# Shaping a minibinder for an Enterococcus gilvus protein

A lone tyrosine is the only aromatic residue at this site, where it shares a helix with a leucine and glutamates. The target is a ClpX-type ZB domain-containing protein from Enterococcus gilvus, possibly just one domain of it, and the binder has 64 residues.

Target: MNQHAINYETLKHLSYIRFGYKIGRGWYAILITAEKELSDLGHSIRNVKRVDGALIISIERKSEDMSSEVQQILYKAELASEMTCEWCGSYSVAQTMVDNETYTICEDCQDSCESLAGIEKRILLQKIHDLERMNYFMRNELTVQKVKSEHYKMGLEQYKMRSEKLCKQLRKNGRKPSLFSDEMKQ

Starting binder: MEEFFKKRRKARKKDSKLSKNYMEKLDKAKDKETKKKILKEAIELAEKQAPGYARQYKKLLKKV

Predicted complex (target, then binder):
Amino acid sequence: MNQHAINYETLKHLSYIRFGYKIGRGWYAILITAEKELSDLGHSIRNVKRVDGALIISIERKSEDMSSEVQQILYKAELASEMTCEWCGSYSVAQTMVDNETYTICEDCQDSCESLAGIEKRILLQKIHDLERMNYFMRNELTVQKVKSEHYKMGLEQYKMRSEKLCKQLRKNGRKPSLFSDEMKQ
Amino acid sequence: MEEFFKKRRKARKKDSKLSKNYMEKLDKAKDKETKKKILKEAIELAEKQAPGYARQYKKLLKKV
């Protein structure tokens, strides 16, 4: 299977939809890998964040104790993020302090911005862009659900009208239909 | 393995906090000579303990 990676299937993964705007695209593969491994063990991600330049994943609570396998998955993601540029995914890393937060961003990515202010601007613009994408996706999903709901409502109304017509026919023949009876099953 | 990751997290937190402190000192500095002194100290320490931070300080020093 190829790693063309960021398409609608990837965007529909619950973790990416919920958390993709919180971290740079260079860490998405780490997040998706951890999500799959946790899911195979019956766990789901509660939250993600950047702490001191590393990706920290927390899971939904099921018990007070974590298994060794789950802890290993979380540690592996954290370690991989320390050695991975958050922006481009390169294994050549450096650290930069921007707005009281440490980022792991390689030298090439930092140099593309010319200044510390340029780095901060890029961070904010990426967050805005990712939030707009998520908002667009959520709006489309809401619209699809509204259309489905109206379709089911119309179908229910049609069934009610046919049922009422049948009940009238049975009354004309001297029979009373039973309430919610198996007679309505076909 | 748990102790290994605890040690790494502690070191990462220390380096990040130190960088934050230097950036705050730099922001409060009123003249070029004080800024240069802060950056030269930060570079010296980063090269010994946290080399990934040194590049940022060196770039800032060039622009003072």

All structures and changes in binding here are computed, and none is measured. Each step makes replacements in the baseline, the best design so far. Replacements always refer to the binder.

## Step 1: K20R/K59R

In what direction, if any, would K20R/K59R move predicted binding?

Result: Upward. On helix 1, R20 keeps lysine's packing against target M97 and N100 and adds a hydrogen bond to the N100 backbone. On helix 3, R59 keeps the salt bridge to target D111 and also packs against and hydrogen-bonds to Q110. Arginine's broad charged tip probably reaches more partners, though either replacement could be responsible. Both enter the baseline.

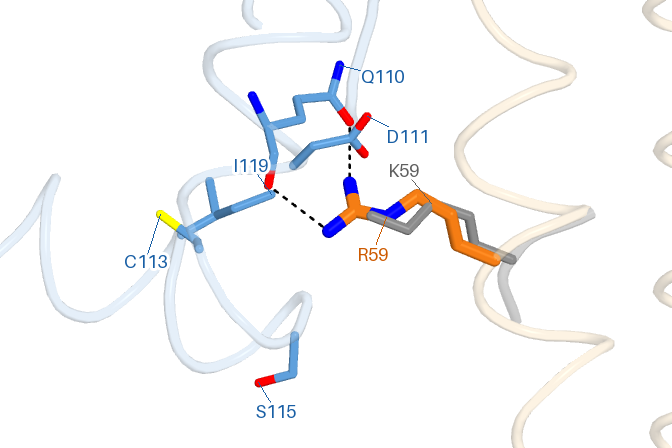
K59R near target Q110, D111 and C113, with the old side chain gray, the new one orange and target residues blue. Dashes in these pictures mark polar contacts in a single prediction; the description keeps to bonds found in a majority of the models.

## Step 2: R8Y/K63F

Could R8Y/K63F give the binder a tighter predicted hold?

Result: No, a far looser one. In the baseline, R8 lies against target L79 and pairs with E82, while K63 hydrogen-bonds to the backbone of target E114. Both positive charges go, and phenylalanine's ring cannot donate that bond. The variant has no reliable modelled placement, so the cause is uncertain.

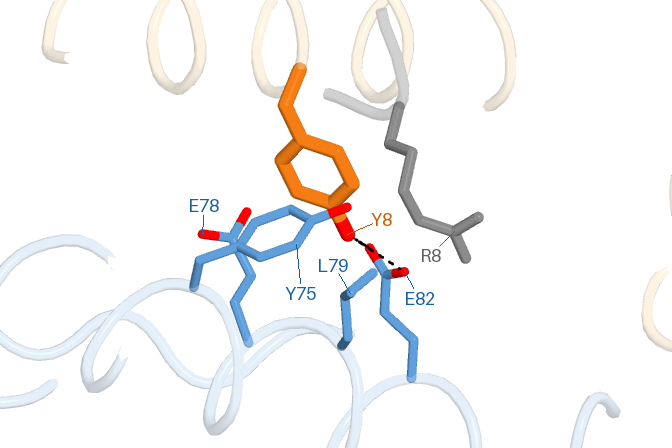
R8Y near target L79 and E82.

## Step 3: E2Y/G52I

Is the E2Y/G52I variant predicted to hold on as well as before?

Result: No, much less well. Y2 rests on target Y75, which E2 only grazed. I52, on helix 3, keeps glycine's backbone hydrogen bond to target Q95 and adds packing there, but binder Q56 loses its bond to target T96. A branched side chain may crowd this close approach to the target strand.

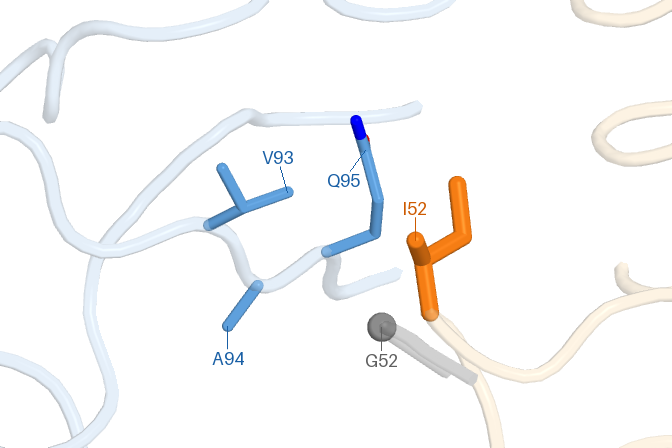
G52I near target A94 and Q95.

## Step 4: S16D/Y53F

Which way, if at all, would S16D/Y53F shift predicted binding?

Result: Sharply downward. Binder S16 hydrogen-bonds to target D52 and T102. Aspartate keeps only the T102 bond and puts a negative charge beside D52, which likely repels it. F53 packs more widely along the target strand, from Q95 to M97, but lacks the hydroxyl that bonded to T102.

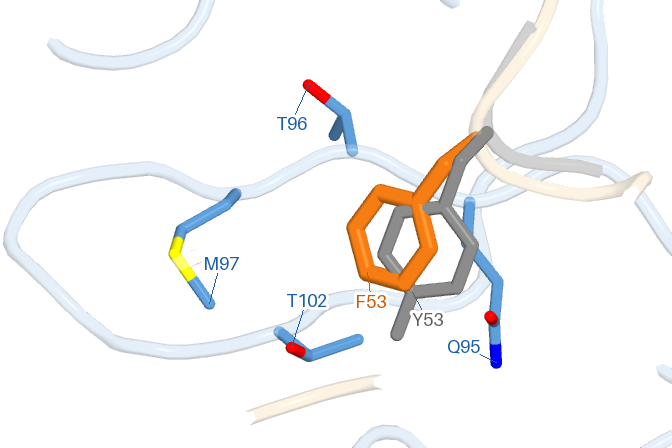
Y53F near target Q95, T96, M97 and T102.

## Step 5: S16E/G52L

Could S16E/G52L tighten the modelled hold?

Result: No, it loosens greatly. No dependable bound arrangement emerges, so the new contacts are unknown. Glutamate may again bring unwelcome charge toward target D52, and leucine may crowd the backbone bond to target Q95.

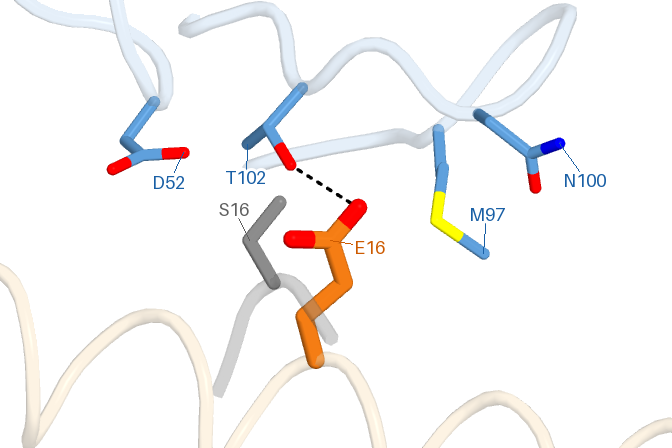
S16E near target D52 and T102.

## Step 6: E2D/K13L/G52S

Does the E2D/K13L/G52S variant still hold on as well in the model?

Result: No, far less well. D2 and L13, like their predecessors, only brush the target. S52 keeps the backbone bond to target Q95 and adds another hydrogen bond there, while binder Y53 loses its bond to target T102. These contacts hardly explain so large a drop, but even a small side chain may be unwelcome in place of G52.

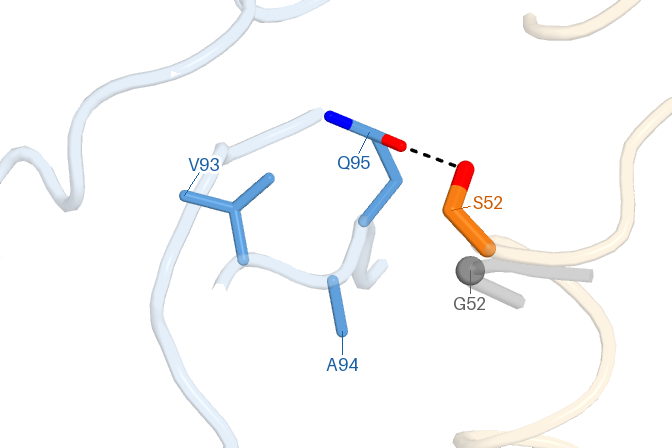
G52S near target A94 and Q95.

## Step 7: R12K/Q56M

In what direction, if any, would R12K/Q56M move computed binding?

Result: Downward. Binder R12 bridges target E78 and E82 and packs on A54. Lysine keeps E82 and finds the target D52 backbone, but gives up E78 and A54. M56 packs along the strand without glutamine's hydrogen bonds to target T96 and the M97 backbone. Binder S16, R20 and G52 also lose bonds, suggesting that a wider polar network is disturbed.

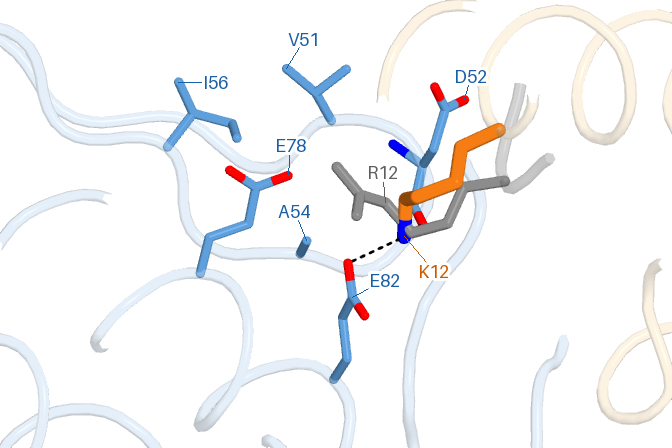
R12K near target D52, A54, E78 and E82.

## Step 8: S19F/G52W/R59Y

Could S19F/G52W/R59Y give a firmer predicted grip?

Result: No, a much weaker one. The model cannot place this variant with confidence. Large rings replace S19, which skims target M97, G52 beside target Q95, and R59, which pairs with target D111. Crowding and the lost salt bridge are both plausible causes.

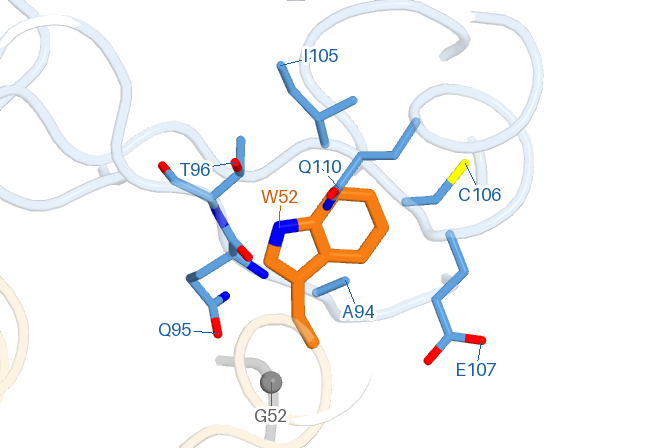
G52W near target Q95, T96 and E107, with the variant laid onto the earlier design's pose.

## Step 9: R8Y/K13R/R55Y

Is the R8Y/K13R/R55Y variant expected to hold on as well as before?

Result: Yes, and even better. Y8 keeps the packing on target L79 and trades the E82 salt bridge for packing and a hydrogen bond. R13 settles against target D52, which lysine scarcely reached. Y55 gives up salt bridges to target E107 and D111, instead lying against both and hydrogen-bonding to D111. Tyrosine seems able to cover an acidic side chain while offering it a hydroxyl.

All three replacements join the baseline. Since R8Y is tolerated here, K63F becomes the likelier culprit in step 2.

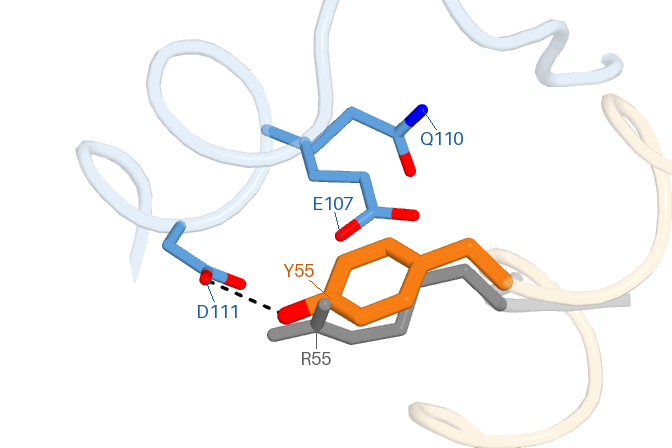
R55Y near target E107, Q110 and D111.

## Step 10: Y8R/S19A/K63Q

Which way, if at all, would Y8R/S19A/K63Q move predicted binding?

Result: Neither way; it stays about level. R8 regains its salt bridge to target E82, A19 packs on target M97, and Q63 preserves the bond to the target E114 backbone. Position 63 may need a hydrogen-bond donor more than a charge. The baseline is kept.

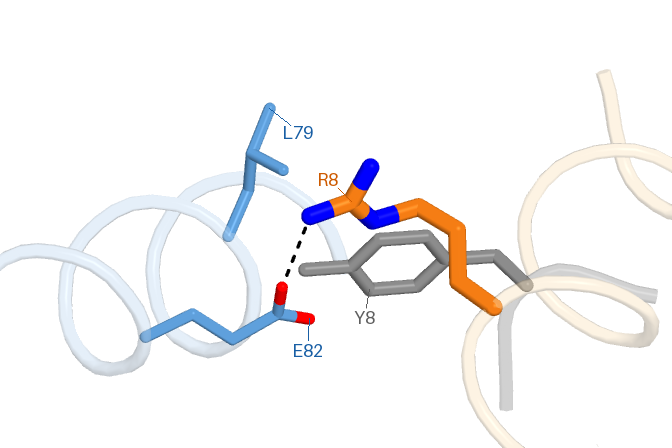
Y8R near target L79 and E82.

## Step 11: F5M/D27K/K63Q

Could F5M/D27K/K63Q tighten the computed hold?

Result: No, the hold stays similar. M5 covers target Y75, E78 and L79 as phenylalanine does, so a flexible hydrophobic chain apparently serves. Binder position 27 makes no lasting contact with either charge, and Q63 again bonds to the target E114 backbone.

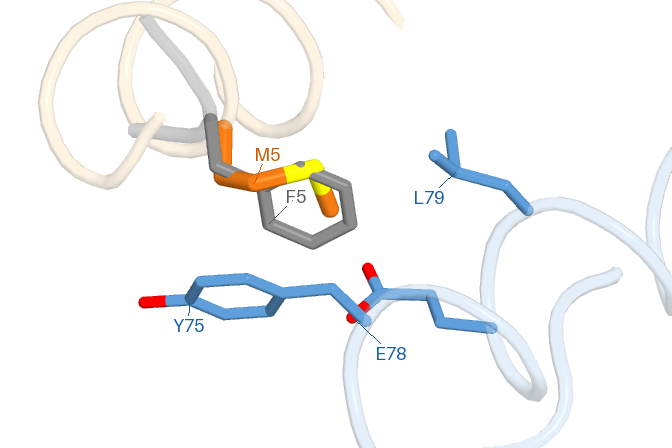
F5M near target Y75, E78 and L79.

## Step 12: R9G/R20Y/Y55K

Does the R9G/R20Y/Y55K variant keep its predicted hold?

Result: No, it holds far less well. The replacements remove R9, which pairs with target E78, R20, which bonds to the target N100 backbone, and the ring lying on target E107 and D111. Glycine may also destabilize helix 1. With no trustworthy modelled complex, these effects cannot be separated.

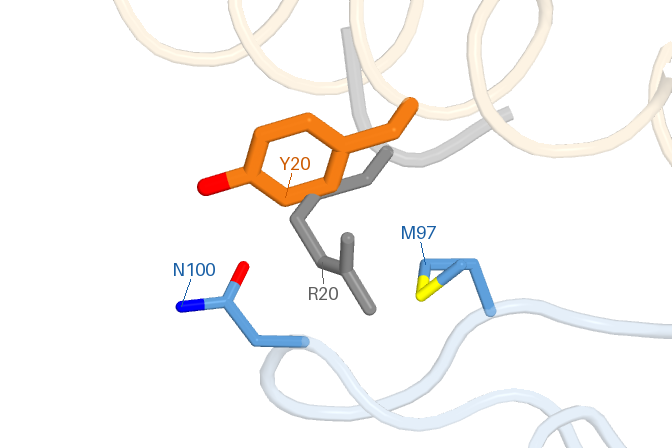
R20Y near target M97 and N100, with the variant laid onto the earlier design's pose.

## Step 13: S16T/Y53H/K63N

In what direction, if any, would S16T/Y53H/K63N move modelled binding?

Result: Steeply downward. The binder shifts position, and none of the new residues keeps a stable contact. Gone are the S16 bonds to target D52 and T102, the Y53 packing on target Q95 and T102, and the K63 bond to target E114. Threonine's extra methyl may not fit, and histidine and asparagine may fall short of their partners.

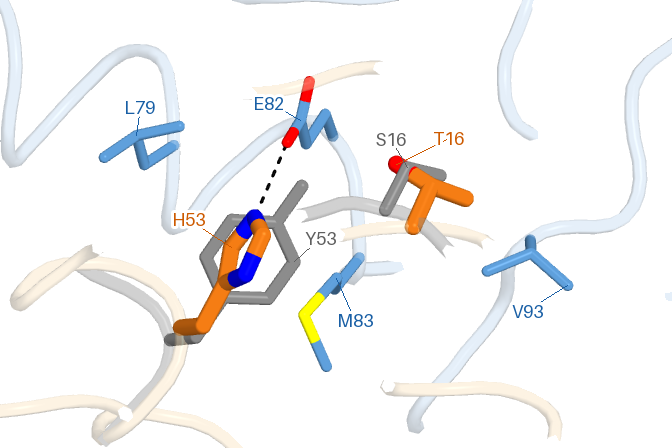
S16T/Y53H with target L79, E82, M83 and V93, the old binder laid onto the new pose.

## Step 14: F5M/D27K

Could F5M/D27K give a tighter predicted hold?

Result: No, it is much the same. M5 again lies on target Y75, E78 and L79, and K27 finds no regular partner. Binder R13 loses its packing on target D52 at no evident cost. Comparison with step 11 suggests that K63Q itself makes little difference.

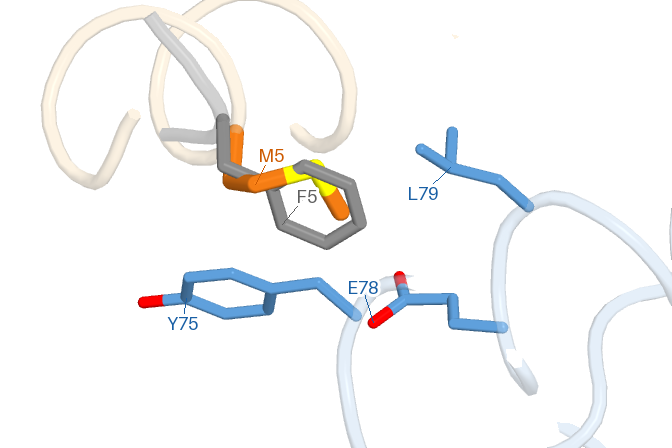
F5M beside target Y75, E78 and L79.

## Step 15: F5M/Y8R

Is the F5M/Y8R variant predicted to hold on as well as before?

Result: Yes, about as well. M5 keeps phenylalanine's contacts, R8 pairs with target E82, and binder F4 picks up packing on target L79. With position 8 apparently flexible and the R13 packing dispensable, R55Y is a plausible source of the gain in step 9, though it is never tested alone.

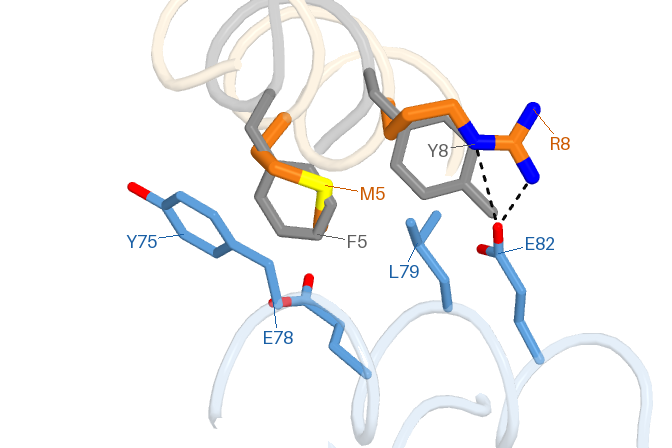
F5M/Y8R near target Y75, E78, L79 and E82.

## What the target wants

The best design is that of step 9, carrying R8Y/K13R/K20R/R55Y/K59R, with far better predicted binding than the start.

Final binder: MEEFFKKYRKARRKDSKLSRNYMEKLDKAKDKETKKKILKEAIELAEKQAPGYAYQYKRLLKKV

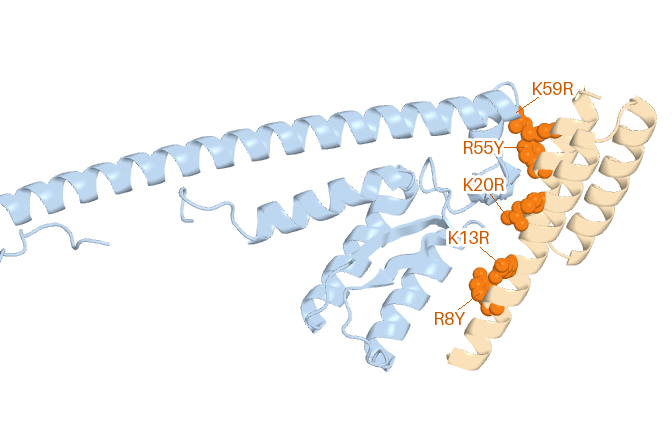
The final complex, with the target pale blue, the binder pale orange and side chains that differ from the start as orange spheres.

On binder helix 1, the predictions favor phenylalanine or methionine at 5 against target Y75 and L79, and tyrosine or arginine at 8 facing target E82. They favor keeping arginines at 9 and 12 for target E78 and E82, serine at 16 for target D52 and T102, and arginine at 20 for target M97 and N100.

On helix 3, they favor G52, Y53 and Q56 along the target strand from Q95 to M97, with Y55 and R59 around target D111. Position 63 accepts lysine or glutamine as a donor to the target E114 backbone.

They disfavor any side chain tried at binder 52, acids or threonine at 16, and probably phenylalanine at 63. Because the replacements come in groups, these preferences are inferences, best supported at 16 and 52, where every change accompanies a large predicted loss.